The starting design is a 74-residue minibinder that lays two helices against a mostly helical face of its target, a FixJ family two-component response regulator from Povalibacter.

Target sequence: MADRGRIVIVEDDPGLNQAVLRLLQAAGFEAVGFDTATAALADQSARKTACLVVDVHLADMTGYEFLHRLSLAGPLPPVIIVTAHDNASSRRQAQSIGAAEYLTKPFPGRLLVDAVKRIVTESSAKS

Starting design: SYIVDKLKDEFYELFMLFEKKLVAYGKTKDVEEAVKKSVDLVRKVLNTDSEKLLQKYLDDLKKLVKDFYKKANQ

Folding the sequences together gives this model.
Amino acid sequence: MADRGRIVIVEDDPGLNQAVLRLLQAAGFEAVGFDTATAALADQSARKTACLVVDVHLADMTGYEFLHRLSLAGPLPPVIIVTAHDNASSRRQAQSIGAAEYLTKPFPGRLLVDAVKRIVTESSAKS
Amino acid sequence: SYIVDKLKDEFYELFMLFEKKLVAYGKTKDVEEAVKKSVDLVRKVLNTDSEKLLQKYLDDLKKLVKDFYKKANQ
């Protein structure tokens, strides 16, 4: 069976990081997790992924700063923003980067799986 | 349907909470078994819209969580 594509998660809560990886694995995706933005920037897989899941509030920088730095090297892959602090400024920043989805913590796992499936399907259709 | 979506939401919520708590227990054989069983249940949930089956899988996950914590308290 062909793989559906690789998903990259950037999340510093190790329990949430692992729970998301397990959920996406069960849904048939390969997933790689980074617990810091710095680690994700150092690894080329974040730029060549089918979908990025990024927490806005990471220990070493904001998820938006991470995405800005990533975008300097080329167009961003599709992005799902995850945040514990939903506000107008955060939603505006998500819209500015063209995020494909915006989820507030705690989020239903079903919404995450459905968003990833939709995003990966849309990316394949472009090819 | 609304009921199917609600059962799936309840299932995924419990799954995510359990996986998060399992990290605190380290990488024991009991944890590995619990991870395997819970992931198998997610796969079953992903493959059905049957209310009856979804309720069964939710109940199975609740039992898995209860049994795991019962062992962990000994």

Binder helix 1 runs from target Arg110, across Leu23 and Ala19, to Pro14 and Gly15. Helix 2 lies over target Arg22, Ala26 and Ala27. All structures here are computed, and every verdict on binding is a prediction drawn from a modelled interface, with nothing measured. Each mutation is made in the binder, on the running best, which at first is the starting design.

## Mutant 1

Problem: Binder Lys8 rests against target Arg110. What does p.Lys8Tyr do?

Solution: Predicted binding stays about the same, and Lys8 is kept. Tyrosine also meets the arginine, suggesting that this contact does not require lysine.

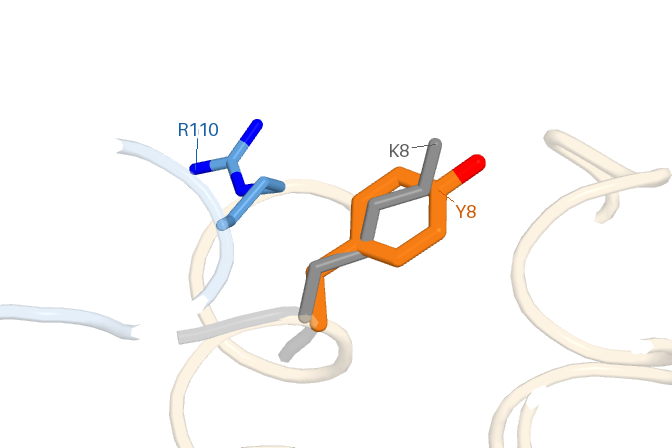
The close-up shows p.Lys8Tyr with the old side chain in gray, the new one in orange and target Arg110 in blue. Here and below, any dashes link polar atoms that lie close in one sampled model; only those that persist from model to model count as bonds in the text.

## Mutant 2

Problem: Binder Asp9 forms a salt bridge with target Arg110. How does p.Asp9Leu fare?

Solution: It is predicted to diminish binding. The leucine cannot be placed reliably, but an uncharged side chain cannot form the salt bridge, which is the likely cost. Asp9 stays.

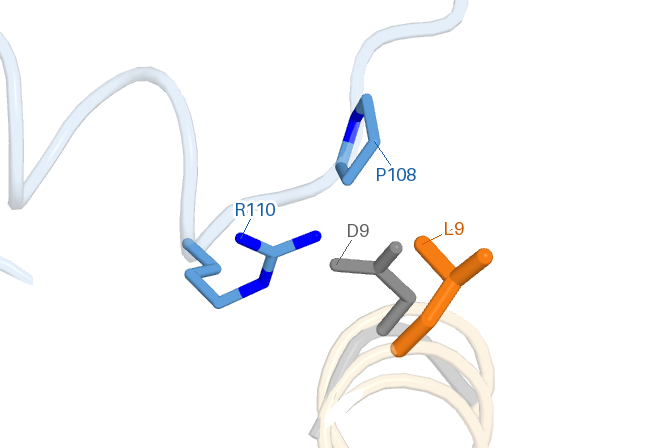
Target Pro108 and Arg110 appear beside p.Asp9Leu.

## Mutant 3

Problem: Binder Tyr12, on helix 1, touches target Leu23, Gly109 and Arg110. What follows from p.Tyr12Leu?

Solution: A large boost in binding is predicted, and this mutant becomes the running best. Leucine keeps the contacts with target Gly109 and Arg110, though not Leu23 in this model. A smaller aliphatic side chain probably fits here more easily than a bulky ring with a polar hydroxyl.

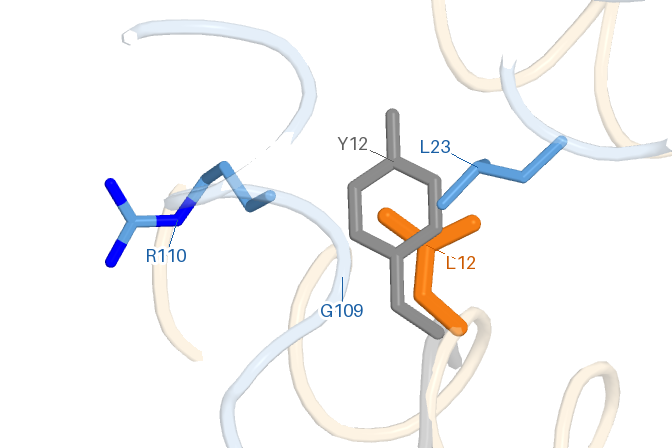
Target Leu23, Gly109 and Arg110 are drawn around p.Tyr12Leu.

## Mutant 4

Problem: Binder Glu19, on helix 1, touches target Ala19 and forms a salt bridge with target Arg22. What is the effect of p.Glu19Ile?

Solution: The mutation is predicted to boost binding and joins Leu12 in the running best. Isoleucine lies against target Gln18 and Ala19, while binder Asp5 gains a salt bridge to target Arg110. Nonpolar cover for the alanine seems to be worth more than the glutamate's charge pair.

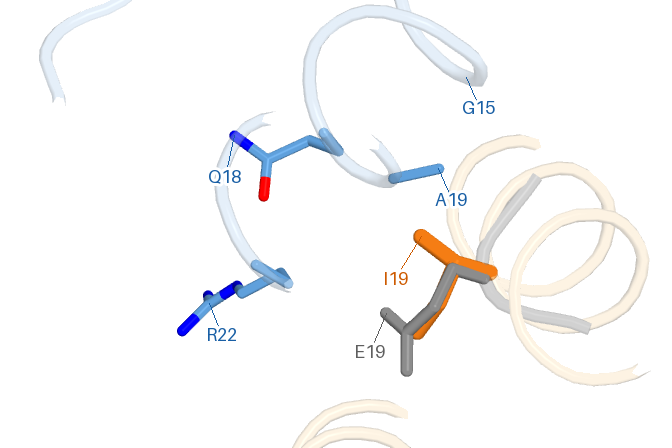
This view shows p.Glu19Ile with target Gly15, Gln18, Ala19 and Arg22.

## Mutant 5

Problem: Binder Lys8 still leans on target Arg110. Does the shorter, branched side chain of p.Lys8Val matter?

Solution: Computed binding hardly moves, so the running best stands. Valine keeps the contact, and binder Asp5 loses its salt bridge to the same arginine without evident cost.

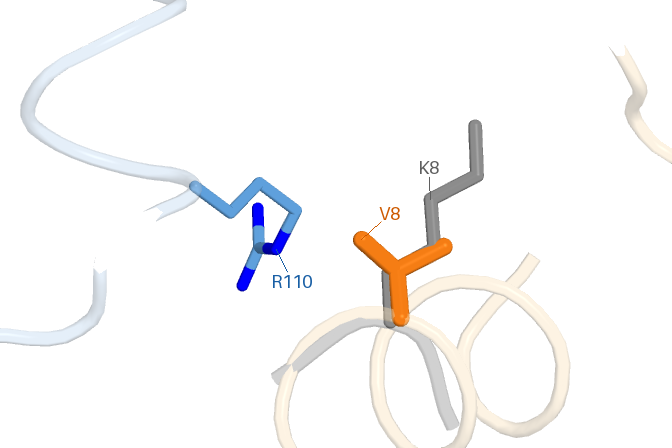
Target Arg110 is shown next to p.Lys8Val.

## Mutant 6

Problem: Binder Asp5, early in helix 1, lies against target Arg110 and pairs with its charge. What happens with p.Asp5Glu?

Solution: No real change in binding is predicted, and Asp5 remains. The longer glutamate touches the arginine without a salt bridge, which suggests that this bridge contributes little.

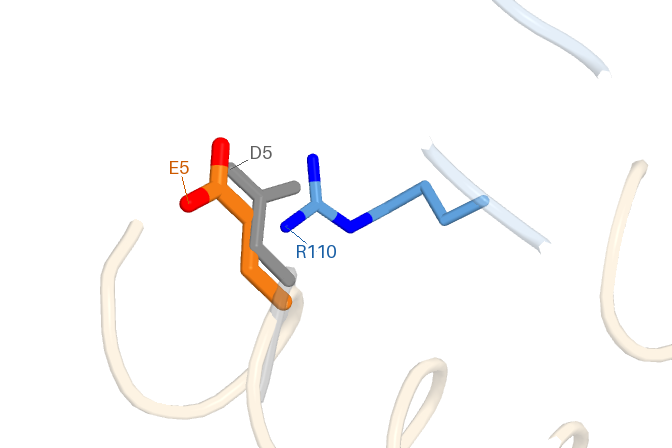
The mutation p.Asp5Glu is drawn with target Arg110.

## Mutant 7

Problem: Binder Asp9 both touches target Arg110 and forms a salt bridge with it. How does p.Asp9Tyr compare?

Solution: Binding is predicted to diminish, so Asp9 is retained. Tyrosine meets target Pro108 and Arg110 but makes no salt bridge. Elsewhere, binder Glu13 gains a hydrogen bond to the backbone of target Gly109, and binder Met16 reaches target Leu23. However, binder Asp5 and Leu12 lose their packing against target Arg110 and Gly109 respectively, and binder Lys8 now sits close to the arginine's like charge. As with leucine, removing the negative charge probably explains the result.

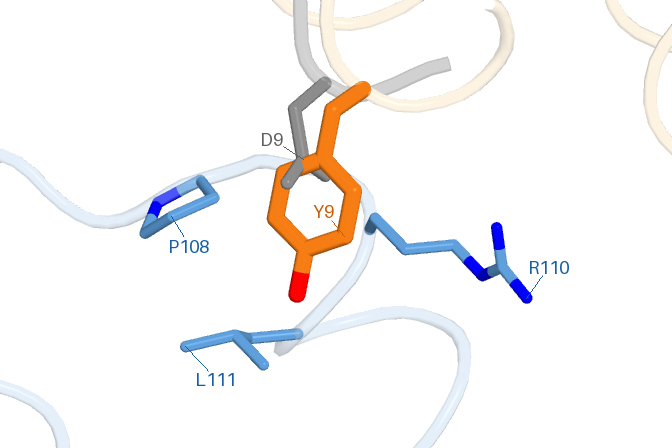
Target Pro108, Arg110 and Leu111 accompany p.Asp9Tyr.

## Mutant 8

Problem: Binder Lys8 offers target Arg110 a long, positively charged side chain. What if p.Lys8Met removes the charge but keeps most of the length?

Solution: The binding prediction is essentially unchanged, and the mutation is not carried forward. Methionine touches the arginine, while the salt bridge from binder Asp5 disappears. With tyrosine, valine and methionine all matching lysine, position 8 appears permissive.

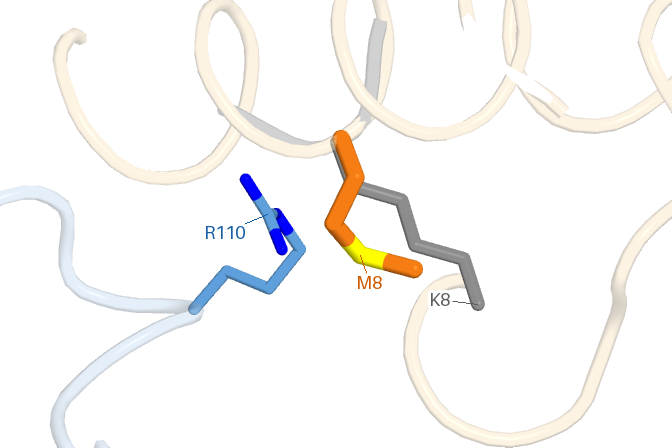
Here p.Lys8Met is seen alongside target Arg110.

## Mutant 9

Problem: Binder Lys20, on helix 1, lies over target Gly15 and Leu16. What does the charge reversal p.Lys20Glu do?

Solution: It leaves predicted binding about level, and Lys20 stays. Glutamate touches the same residues, though binder Asp5 loses its salt bridge. The sign of the charge at position 20 seems unimportant.

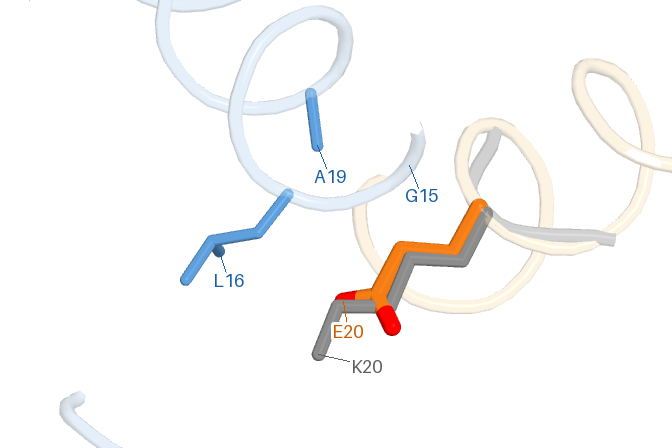
Target Gly15, Leu16 and Ala19 are shown with p.Lys20Glu.

## Mutant 10

Problem: Binder Ile19 covers target Gln18 and Ala19. What comes of trimming it by one carbon with p.Ile19Val?

Solution: Binding is expected to be much the same, so Ile19 remains. Valine preserves these contacts and apparently supplies enough nonpolar surface.

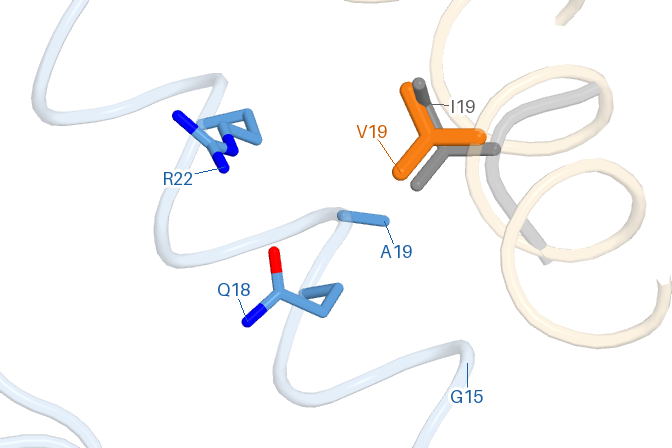
The view sets p.Ile19Val among target Gly15, Gln18, Ala19 and Arg22.

## Mutant 11

Problem: Binder Leu46, on helix 2, sits against target Ala27. How does p.Leu46Tyr fare?

Solution: This mutation is predicted to diminish binding sharply and is dropped. Tyrosine touches target Val113 as well as Ala27, and the salt bridge from binder Asp5 is lost. Despite the added contact, the ring may crowd the site or bury its hydroxyl without a partner.

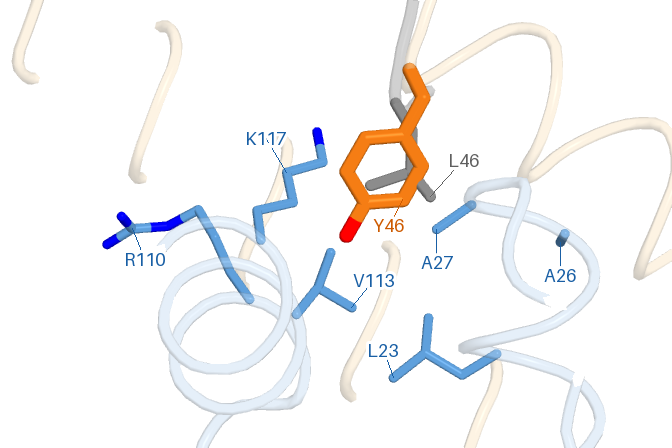
Target Leu23, Ala26, Ala27, Arg110, Val113 and Lys117 surround p.Leu46Tyr.

## Mutant 12

Problem: Binder Ile19 presents a hydrocarbon surface to target Gln18 and Ala19. What results from p.Ile19Ser?

Solution: Diminished binding is predicted, and the running best keeps Ile19. The small, polar serine reaches only target Ala19. Binder Asp5 also loses its salt bridge, but neutral mutants do too, so reduced nonpolar packing is the likelier cause.

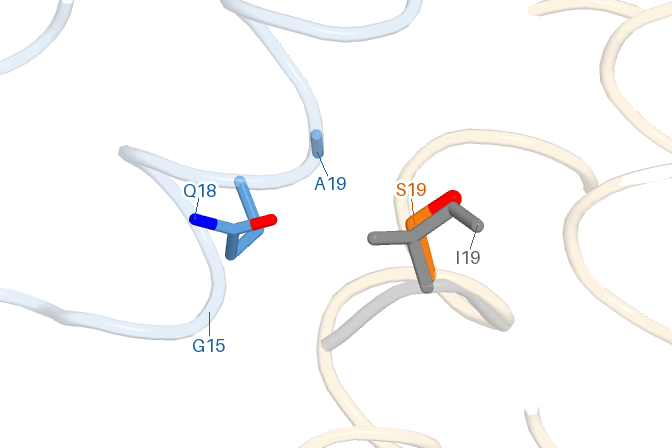
The mutation p.Ile19Ser appears with target Gly15, Gln18 and Ala19.

## Mutant 13

Problem: Binder Leu46 contacts target Ala27. What is the effect of p.Leu46Trp?

Solution: Tryptophan is predicted to diminish binding, so Leu46 stays. It reaches target Ala27, Arg110 and Val113, while binder Asp5 again loses its salt bridge. Aromatic bulk seems to suit this site poorly, although size alone cannot explain why tyrosine costs more.

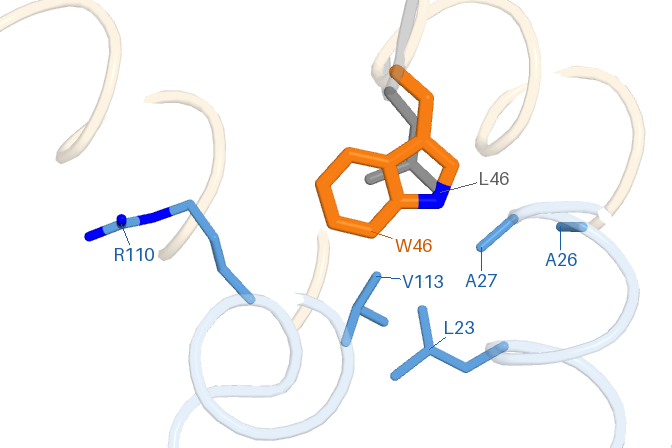
Around p.Leu46Trp lie target Leu23, Ala26, Ala27, Arg110 and Val113.

## Mutant 14

Problem: Binder Val42, on helix 2, rests on target Ala26. What happens with p.Val42Ala?

Solution: The change is predicted to boost binding, and the running best now carries Leu12, Ile19 and Ala42. Alanine only grazes target Ala26, but new contacts appear elsewhere: binder Met16 with target Leu23, binder Ile19 with target Arg22, and binder Leu46 with target Ala26. Removing bulk may let both helices settle closer to the target.

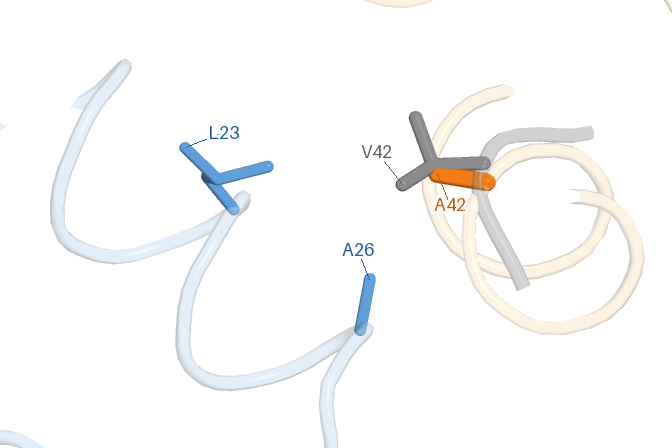
Target Leu23 and Ala26 are drawn beside p.Val42Ala.

## Mutant 15

Problem: Binder Leu12 now touches target Leu23, Gly109 and Arg110. Does moving its branch point with p.Leu12Ile matter?

Solution: Modelled binding holds steady, and Leu12 is kept. Isoleucine makes the same contacts, consistent with a site that suits medium-sized aliphatic side chains of either shape.

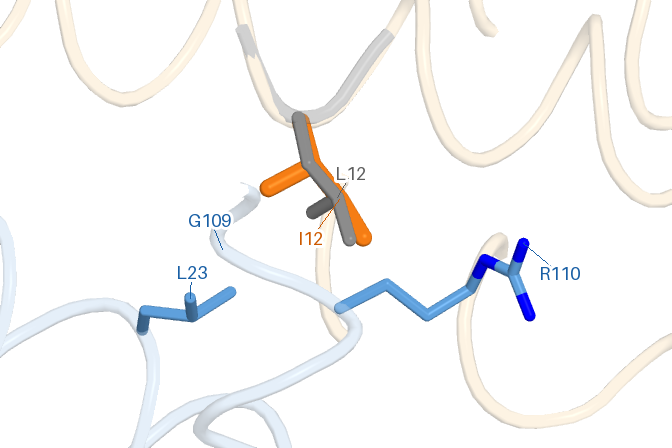
This close-up places p.Leu12Ile with target Leu23, Gly109 and Arg110.

## Mutant 16

Problem: Binder Arg43, on helix 2, lies against target Ala26. What does p.Arg43Tyr do?

Solution: Little difference in binding is predicted, leaving the running best as it is. Tyrosine just brushes the alanine, and binder Asp5 loses its salt bridge. Neither interaction appears essential.

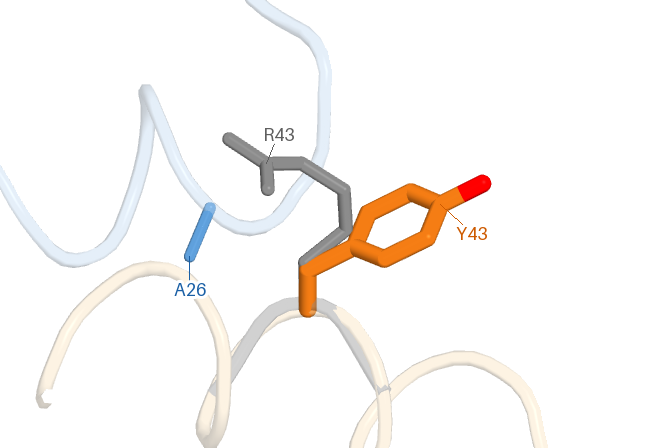
Target Ala26 is pictured with p.Arg43Tyr.

## Mutant 17

Problem: Binder Ile19 now meets target Gln18, Ala19 and Arg22. How does p.Ile19Leu compare?

Solution: The two are about even in predicted binding, and Ile19 stays. Leucine gives up target Gln18 but keeps Ala19 and Arg22. Given the results for glutamate, valine and serine, nonpolar character seems to matter more than exact shape.

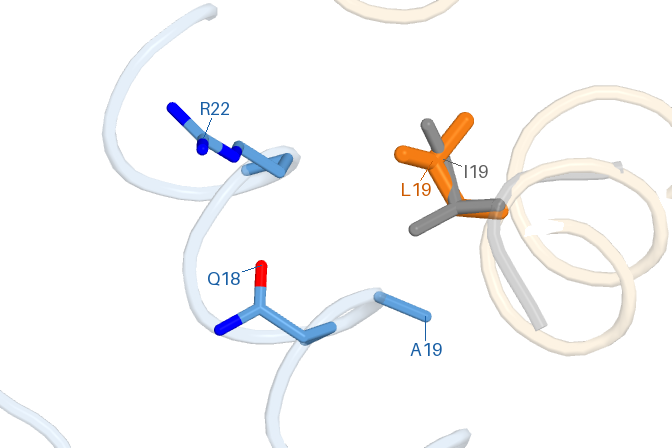
Target Gln18, Ala19 and Arg22 frame p.Ile19Leu.

## Mutant 18

Problem: Binder Phe15, on helix 1, lies across target Arg22 and Leu23. What follows from p.Phe15Thr?

Solution: The mutation is predicted to diminish binding and is set aside. Threonine makes no lasting contact with the target, although binder Glu13 gains a hydrogen bond to the backbone of target Gly109. The short side chain probably cannot replace the ring's broad nonpolar cover.

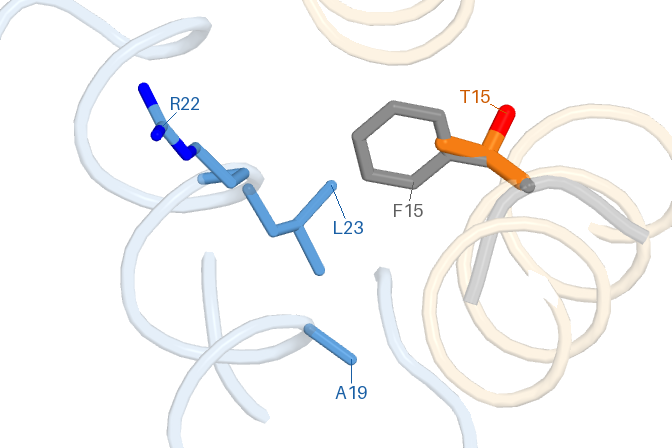
The view shows p.Phe15Thr with target Ala19, Arg22 and Leu23.

## Mutant 19

Problem: Binder Lys20 touches target Gly15, Leu16 and Ala19. What comes of p.Lys20Phe?

Solution: Predicted binding is about the same, so Lys20 remains. Phenylalanine meets target Asp13, Gly15 and Leu16. Since positive, negative and aromatic side chains fare alike, this position appears tolerant.

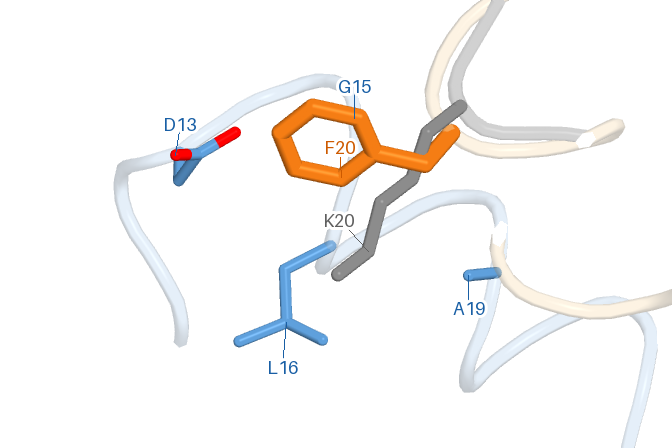
Target Asp13, Gly15, Leu16 and Ala19 appear around p.Lys20Phe.

## The overall best design

The overall best is mutant 14, which combines p.Tyr12Leu, p.Glu19Ile and p.Val42Ala. Together they are predicted to boost binding greatly over the starting design, and the interface is modelled with confidence.

Final sequence: SYIVDKLKDEFLELFMLFIKKLVAYGKTKDVEEAVKKSVDLARKVLNTDSEKLLQKYLDDLKKLVKDFYKKANQ

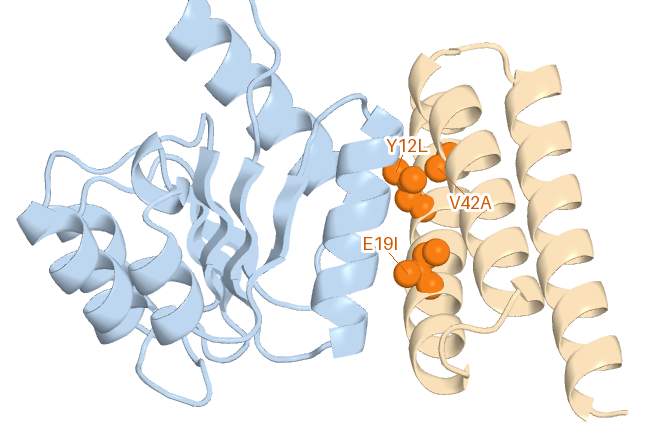
The whole final complex shows the target in pale blue and the binder in pale orange, with the side chains of binder Leu12, Ile19 and Ala42 as orange spheres.

## What this target wants

The predictions favor a nonpolar stripe on binder helix 1, laid over target Ala19, Arg22, Leu23 and Gly109. That means leucine or isoleucine at binder position 12, phenylalanine at 15, and isoleucine, valine or leucine at 19. Beside the stripe, they favor binder Asp9 paired with target Arg110. On helix 2, facing target Ala26 and Ala27, they prefer modest size, with alanine at 42 and leucine at 46.

Binder positions 5, 8, 20 and 43 tolerate the substitutions tried. Binder Met16, Val23, Val35 and Val39 also line the interface, but their preferences are untested.

The predictions argue against replacing the acid at binder position 9 with an uncharged residue, shrinking Phe15 to threonine, or placing glutamate or serine at 19. They also disfavor extra bulk in the form of tyrosine at 12, valine at 42, or tyrosine or tryptophan at 46, even where the larger side chain touches more of the target.